The target was a TNase-like domain-containing protein from Hyphomicrobiales.

Target sequence: MKSVLRIAFAFLLVAPQAGAATYEAVDGNRIIVLDGDTVALPCKKPGRGCAERVRLRDIDAPEVFHPDCAEGLQQGLKAKERLAQLIRGKVVYVERDGHKDIYGRTLGALRIGSSSGVNAGMQLVREDLARPWKAGAAAREERRLWWCGSVQ

Starting minibinder: QDREERFDRDRQDDFYRFFRQRYREYRERHGHGDPPNSSRYDRRRRRRDEQEMFDAFIEEFEALRQ

Co-folded model of the target and the binder:
Amino acid sequence: MKSVLRIAFAFLLVAPQAGAATYEAVDGNRIIVLDGDTVALPCKKPGRGCAERVRLRDIDAPEVFHPDCAEGLQQGLKAKERLAQLIRGKVVYVERDGHKDIYGRTLGALRIGSSSGVNAGMQLVREDLARPWKAGAAAREERRLWWCGSVQ
Amino acid sequence: QDREERFDRDRQDDFYRFFRQRYREYRERHGHGDPPNSSRYDRRRRRRDEQEMFDAFIEEFEALRQ
Repeated sequence: MKSVLRIAFAFLLVAPQAGAATYEAVDGNRIIVLDGDTVALPCKKPGRGCAERVRLRDIDAPEVFHPDCAEGLQQGLKAKERLAQLIRGKVVYVERDGHKDIYGRTLGALRIGSSSGVNAGMQLVREDLARPWKAGAAAREERRLWWCGSVQ
Repeated sequence: QDREERFDRDRQDDFYRFFRQRYREYRERHGHGDPPNSSRYDRRRRRRDEQEMFDAFIEEFEALRQ
């Protein structure tokens, strides 16, 4: 009869609390890196609606699917590859802040090894593979020029 | 062969090739950019539609790995 008690505790760890970030431990080898600031989490059950994309908060990586220039594409592919390296073989704590963006992506972060571990997105910024994200057209143009300043 | 090890080494590259191919096919059907006279509303809606297709591509890839 004691096995029932263990199952009940596992389910309670999933519930988010209002106003606080939540954390889920995920096998980093099962996280799919789409680009340097967006990943896809593994589906728990295959089927329609199982996908969850996580947009790494506060950073912006060069575009891979809509590149502004050839140099930007190369930098975006480097950021993607580096993000994959940071999570490979690790337990990744997916931090969710309780919000989604206008594209339905979960806003959050990837913490390496523990809920207080290295923020993978901020590590990319530290390595100059991503930029701090700021809203607005002027900030967007500054980031574009950073990656594509030599395009002529 | 250890499925976990093979999964680890090739997985990101396999996904990237799969995803880019599906995305290229999508763009060929729907154009490579916004039409010259498109509104801000139309551009935002097109981006949202594209993002929904990203979820479908992810779900397809996940199903193939089952």

All structures and binding effects here were computational predictions, with no experimental measurements behind them.

## Round 1

Changing F to Y at position 61 and Q to R at position 66 was predicted to be highly detrimental. Binder F61 had rested against target I32, and Q66 against target P46. The variant could not be placed reliably, leaving the cause unclear.

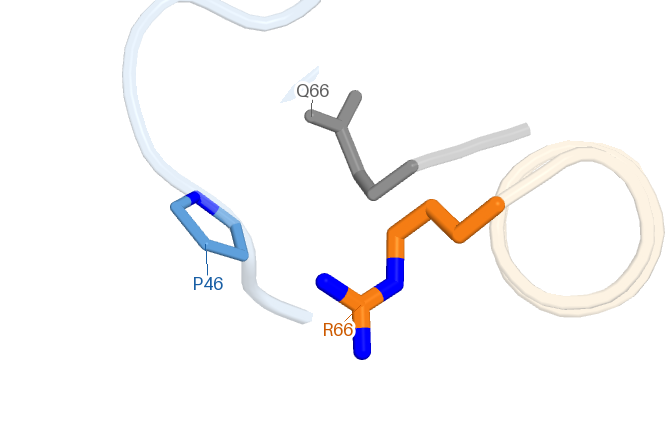
Q to R at position 66 near target P46, with the old side chain gray, the new one orange and target residues blue. Throughout, dashed lines are the polar contacts of just the one model drawn; some don't hold up in repeat predictions, and the text doesn't count them.

## Round 2

With E to A at position 4 and Q to H at position 51, predicted binding improved, and this became the baseline. Neither residue at position 4 held a steady contact. Binder H51, on helix 2, preserved the glutamine's hydrogen bonds to target R53 and its packing with R53 and Y103, while also reaching R105. Its flat, polar ring may have suited those arginines, though either change could have contributed.

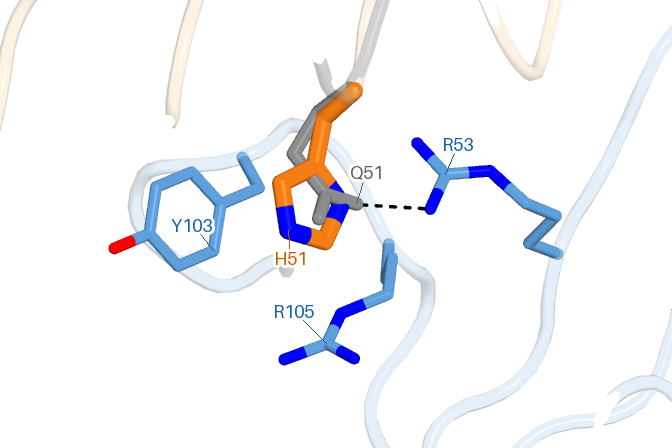
Q to H at position 51, with target R53, Y103 and R105.

## Round 3

After F to L at position 61 and E to F at position 62, modelled binding was far worse than the baseline's. Binder L61 lost hold of target I32, while F62 extended from target C43 to I32, L41 and P42. Helix 1 also lost contacts with target R30 and L34, so the new packing may have come at its expense.

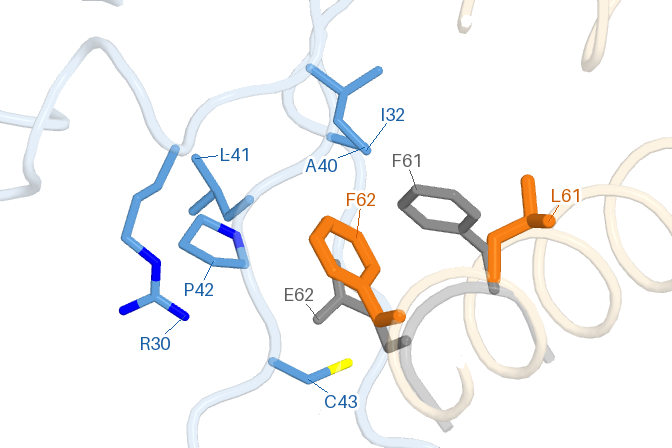
F to L at position 61 and E to F at position 62, with target I32, L41, P42 and C43.

## Round 4

Following F to L at position 19 and E to D at position 59, the binder was expected to bind far less tightly. Binder F19 had met target F65, and E59 had hydrogen-bonded to the target's G49–A51 loop backbone. Without a dependable model of the complex, neither change could be singled out.

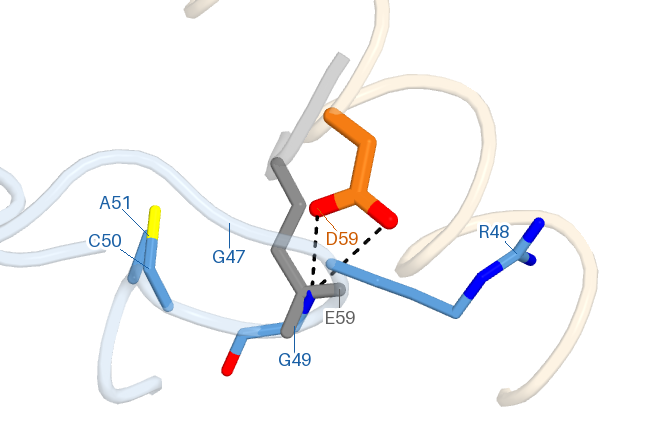
E to D at position 59, with target G47 through A51.

## Round 5

Changing Y to M at position 16 and H to Y at position 51 proved inconsequential in the prediction, so the baseline stayed. Binder M16 leaned on target K80, which the tyrosine had only grazed. Y51 kept its backbone hydrogen bond to target R53 and contact with Y103, but lost the side-chain bond to R53 and packing with R53 and R105. Gains and losses may have cancelled.

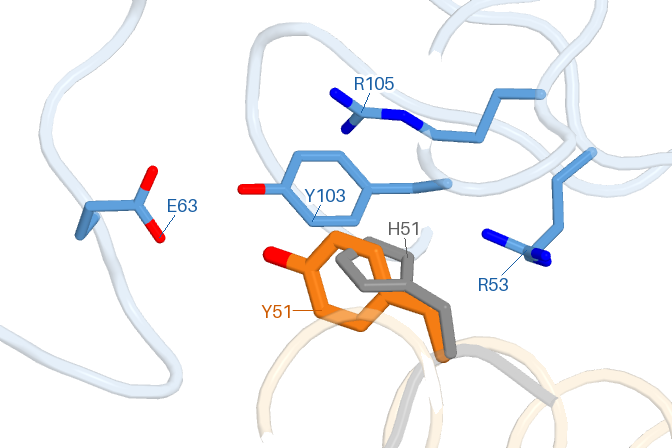
H to Y at position 51, with target R53, Y103 and R105.

## Round 6

With F to L at position 54 and Q to R at position 66, predicted binding deteriorated. Binder F54 had lain against target R53 and F65, whereas leucine only brushed R53, suggesting that spanning them took a broad ring. R66 hardly reached target P46, and binder Q12 lost its bond to target V33.

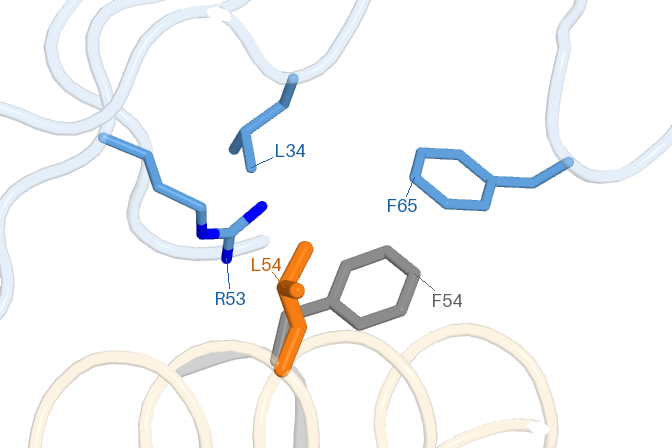
F to L at position 54, with target L34, R53 and F65.

## Round 7

After I to R at position 58 and Q to A at position 66, computed binding was far worse, with no credible docked arrangement. Binder I58 had nestled among target A40, A51 and R53. A long, positive side chain probably fitted poorly beside that arginine, although trimming Q66 away from target P46 was a second variable.

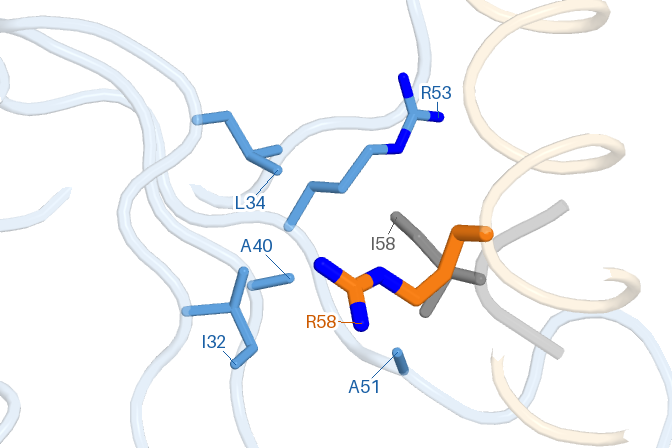
I to R at position 58, with target A40, A51 and R53.

## Round 8

Following F to M at position 15 and E to D at position 59, the binder was expected to bind less tightly. Binder M15 lost the ring's hydrophobic contacts with target I32 and L34, and the shorter D59 held only R48 and G49 of the target loop. The binder shifted, bringing its Y16 against target L34 and F65 but breaking helix 1's backbone-directed bonds to target R30 and V33.

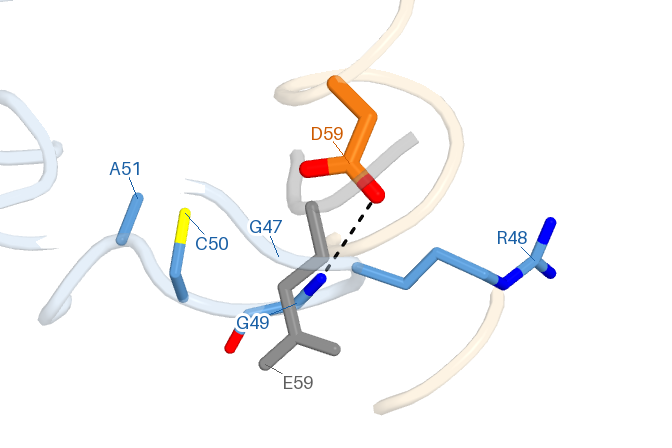
E to D at position 59, with target G47 through A51.

## Round 9

Changing E to D at position 59 and E to F at position 62 had little predicted effect, and neither was kept. Binder D59 retained the bonds to the target's G49–A51 backbone, and F62 again covered target I32 and L41–C43. Since this pair was tolerated, the replacements of binder F61, F19 and F15 became the likelier culprits in rounds 3, 4 and 8.

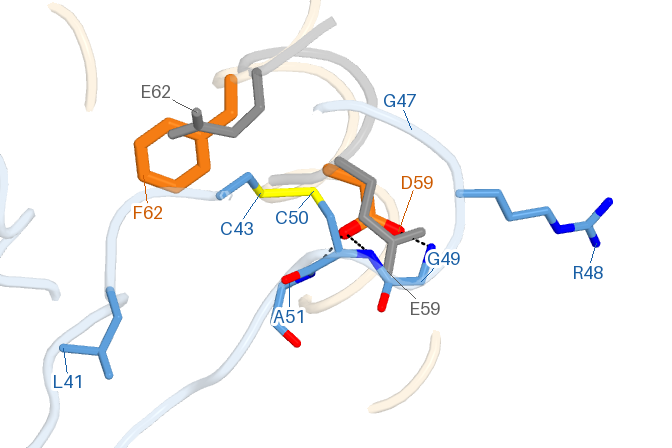
E to D at position 59 and E to F at position 62, with target L41, C43 and G47 through A51.

## Round 10

With F to R at position 15 and R to V at position 48, predicted binding deteriorated sharply, and no trustworthy complex emerged. Binder F15 had covered target I32 and L34, a greasy patch probably ill suited to a charge. Binder R48 had touched target Y103, so its replacement may also have mattered.

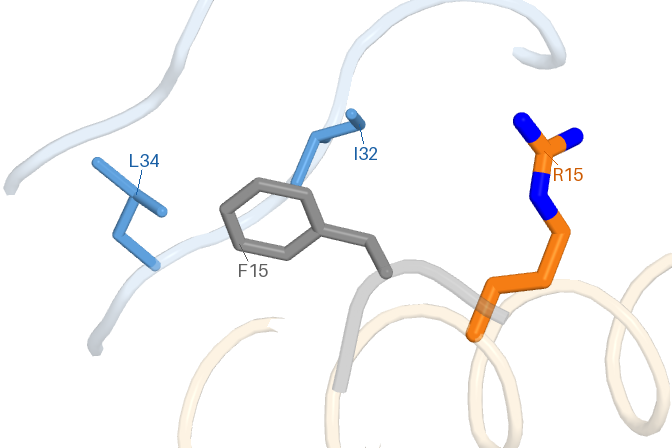
F to R at position 15, overlaid on the earlier pose, with target I32 and L34.

## Round 11

After Q to R at position 12 and F to A at position 19, modelled binding was far below the baseline's, with the binder's placement unresolved. Binder Q12 had touched target I32 and hydrogen-bonded to the V33 backbone. Arginine may have fitted that strand poorly, and alanine could hardly replace the ring facing target F65.

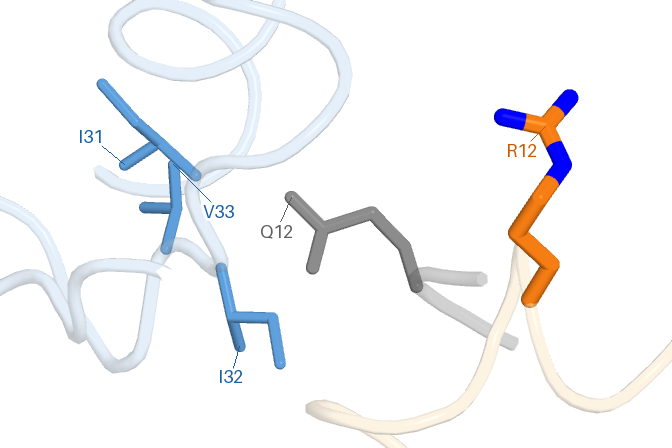
Q to R at position 12, overlaid on the earlier pose, with target I31, I32 and V33.

## Round 12

Following D to G at position 8 and Y to N at position 16, the binder was expected to bind more tightly, making this the new baseline. Binder N16 hydrogen-bonded to target K80, replacing a glancing contact with an amide well suited to lysine. G8 only skimmed target N29 and R88, while binder R9 took up the aspartate's contact with R88. The two effects were not separated. Binder F61 also left target I32, so losing that contact seemed insufficient to explain round 3.

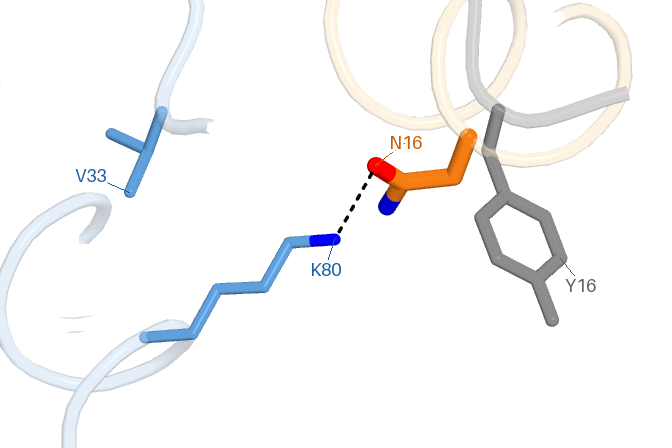
Y to N at position 16, with target V33 and K80.

## Round 13

Changing E to D at position 59 and Q to G at position 66 was predicted to be neutral, and the baseline stood. Binder D59 again bonded to the target's G49–A51 backbone, with less packing. Position 66 had no steady contact before or after. Binder D10 formed a salt bridge with target R88 as binder R9 moved off it.

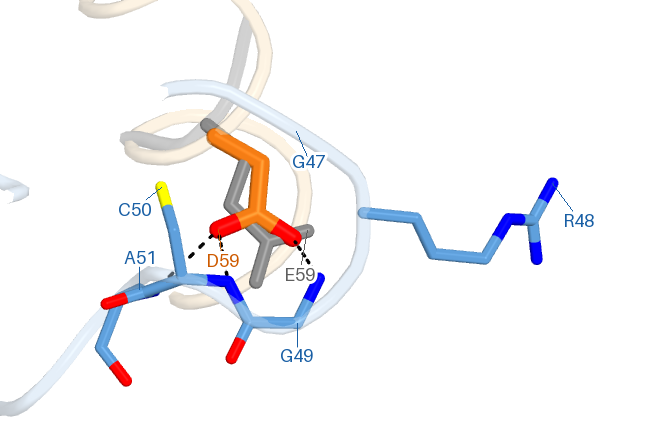
E to D at position 59, with target G47 through A51.

## Round 14

With R to E at position 9 and Y to L at position 23, predicted binding held steady, so neither was adopted. Binder E9 still touched target R88, with no evident reward for the opposite charge. L23 kept contact with target F65 but lost the tyrosine's hydrogen bond to H66. A new bond from binder R27 to the target F65 backbone may have compensated.

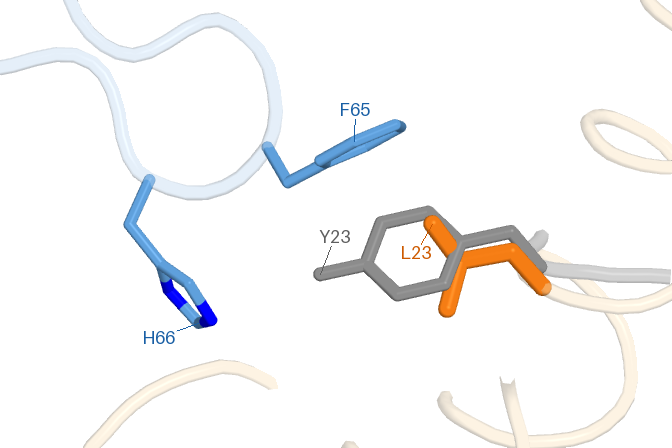
Y to L at position 23, with target F65 and H66.

## Round 15

After R to I at position 11 and R to L at position 27, computed binding was on par with the baseline, which remained in place. Binder I11 removed a positive charge near target R30 but only grazed I32, where the arginine had made fuller contact, possibly an even trade. Position 27 made no lasting contact either way.

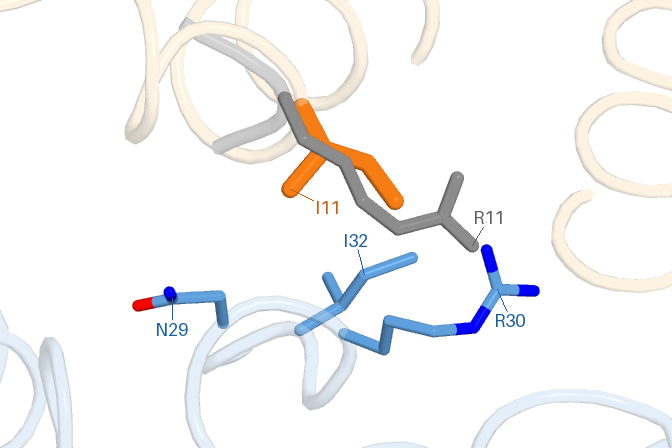
R to I at position 11, with target N29, R30 and I32.

## Round 16

Following Y to L at position 23 and E to F at position 62, the binder was expected to bind about as tightly, and the baseline stayed. Binder L23 again gave up the bond to target H66, and F62 spread over target I32 and L41–C43. Binder R11 lost target I32 and binder H51 lost target R105, perhaps offsetting the added hydrophobic contact.

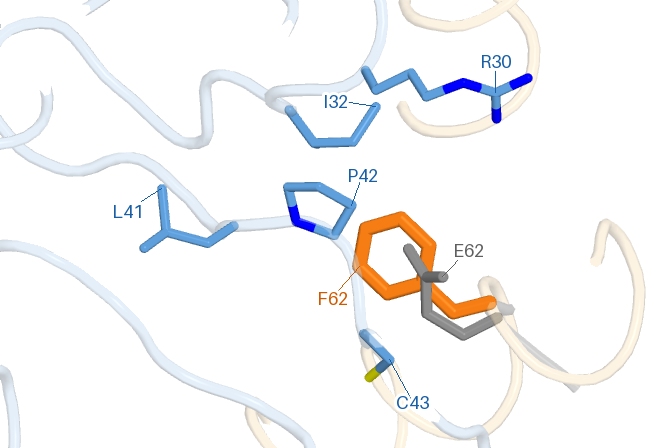
E to F at position 62, with target R30, I32, L41, P42 and C43.

## Round 17

Changing Y to L at position 23 and S to A at position 38 made little predicted difference, and neither was retained. Binder position 38, in a loop, never engaged the target steadily. L23 still met target F65, and binder R27 again bonded to that residue's backbone, reinforcing the impression that the tyrosine's bond to target H66 was replaceable.

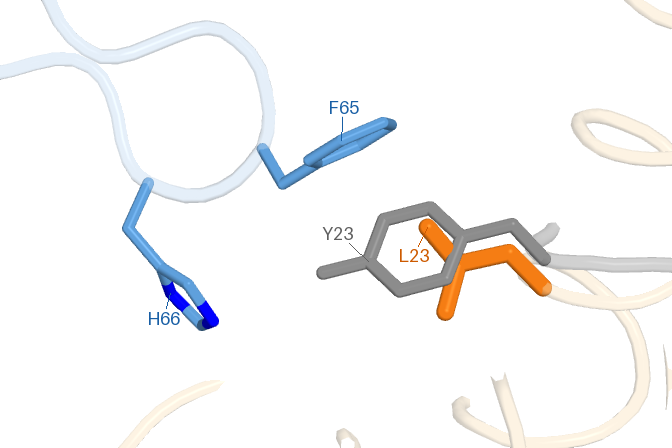
Y to L at position 23, with target F65 and H66.

## Round 18

With Q to K at position 12 and F to M at position 19, predicted binding fell steeply, and no reliable pose was found. Binder Q12 had bonded to the target V33 backbone, and F19 had met target F65. As in round 11, a positive charge replaced the amide and the ring was removed, so the blame could not be divided.

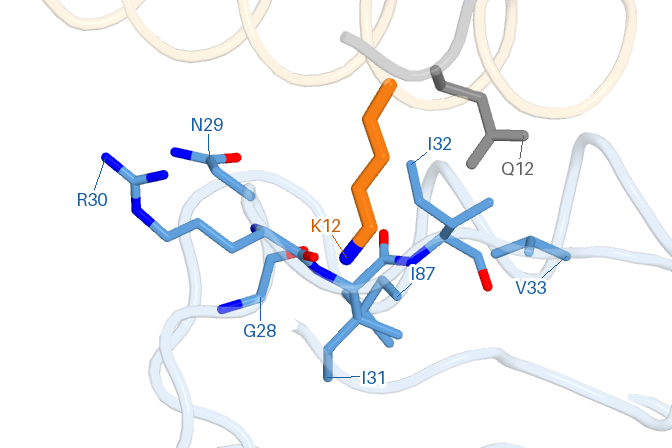
Q to K at position 12, overlaid on the earlier pose, with target G28 through V33 and I87.

## Round 19

After R to Q at position 47 and E to A at position 50, modelled binding was worse than the baseline's. Binder Q47 kept contact with target Y103 and added a hydrogen bond to it, but A50 lost both the glutamate's bond and its packing with target H66. That loss seemed the likelier cause, though it was not tested alone.

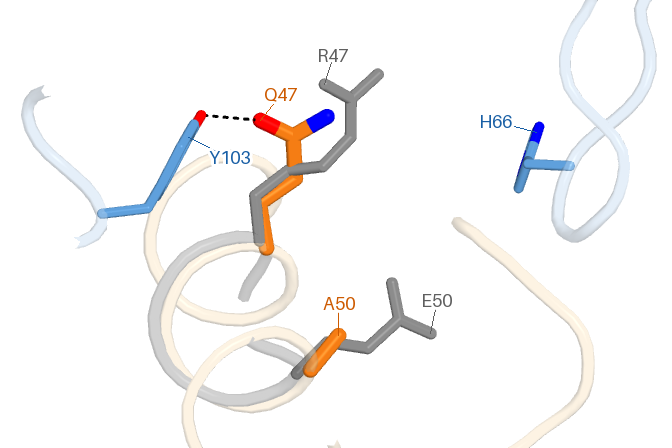
R to Q at position 47 and E to A at position 50, with target H66 and Y103.

## What the predictions favored

The best design came from round 12 and was predicted, with a confidently modelled interface, to bind far better than the start. It carried E to A at position 4, D to G at position 8, Y to N at position 16 and Q to H at position 51.

Final minibinder: QDRAERFGRDRQDDFNRFFRQRYREYRERHGHGDPPNSSRYDRRRRRRDEHEMFDAFIEEFEALRQ

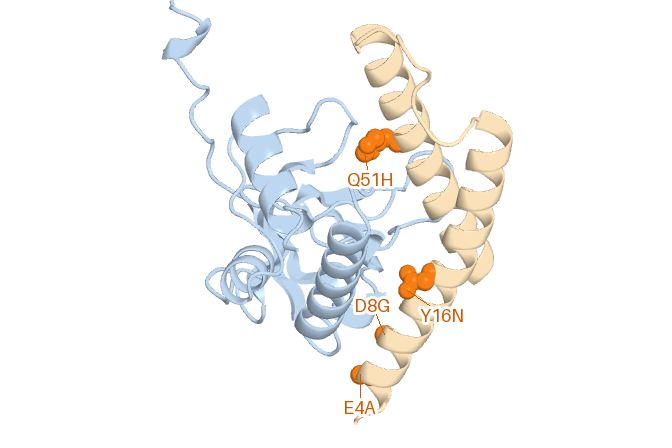
The final complex, with the target pale blue, the binder pale orange and side chains that differ from the start as orange spheres.

The predictions favored a hydrophobic center: binder F15 on target I32 and L34, F19 on target F65, F54 across target R53 and F65, and I58 among target A40, A51 and R53. Binder F61 also seemed worth keeping, for reasons its contacts did not explain.

Around that center, they favored polar partners: binder Q12 for the target V33 backbone, N16 for target K80, E50 for target H66, and H51 for target R53, Y103 and R105. Binder D55, never varied, supplied a salt bridge to target R53. Position 59 served the target's G49–A51 backbone with an acidic side chain, glutamate holding it more consistently than aspartate.

Binder positions 9, 11, 23, 27, 38, 62 and 66 tolerated the right substitutions without a predicted gain. The changes to avoid were replacing the phenylalanines at 15, 19, 54 or 61, removing the glutamate at 50, and putting positive charges at 12, 15 or 58, although each of these warnings was inferred from paired changes.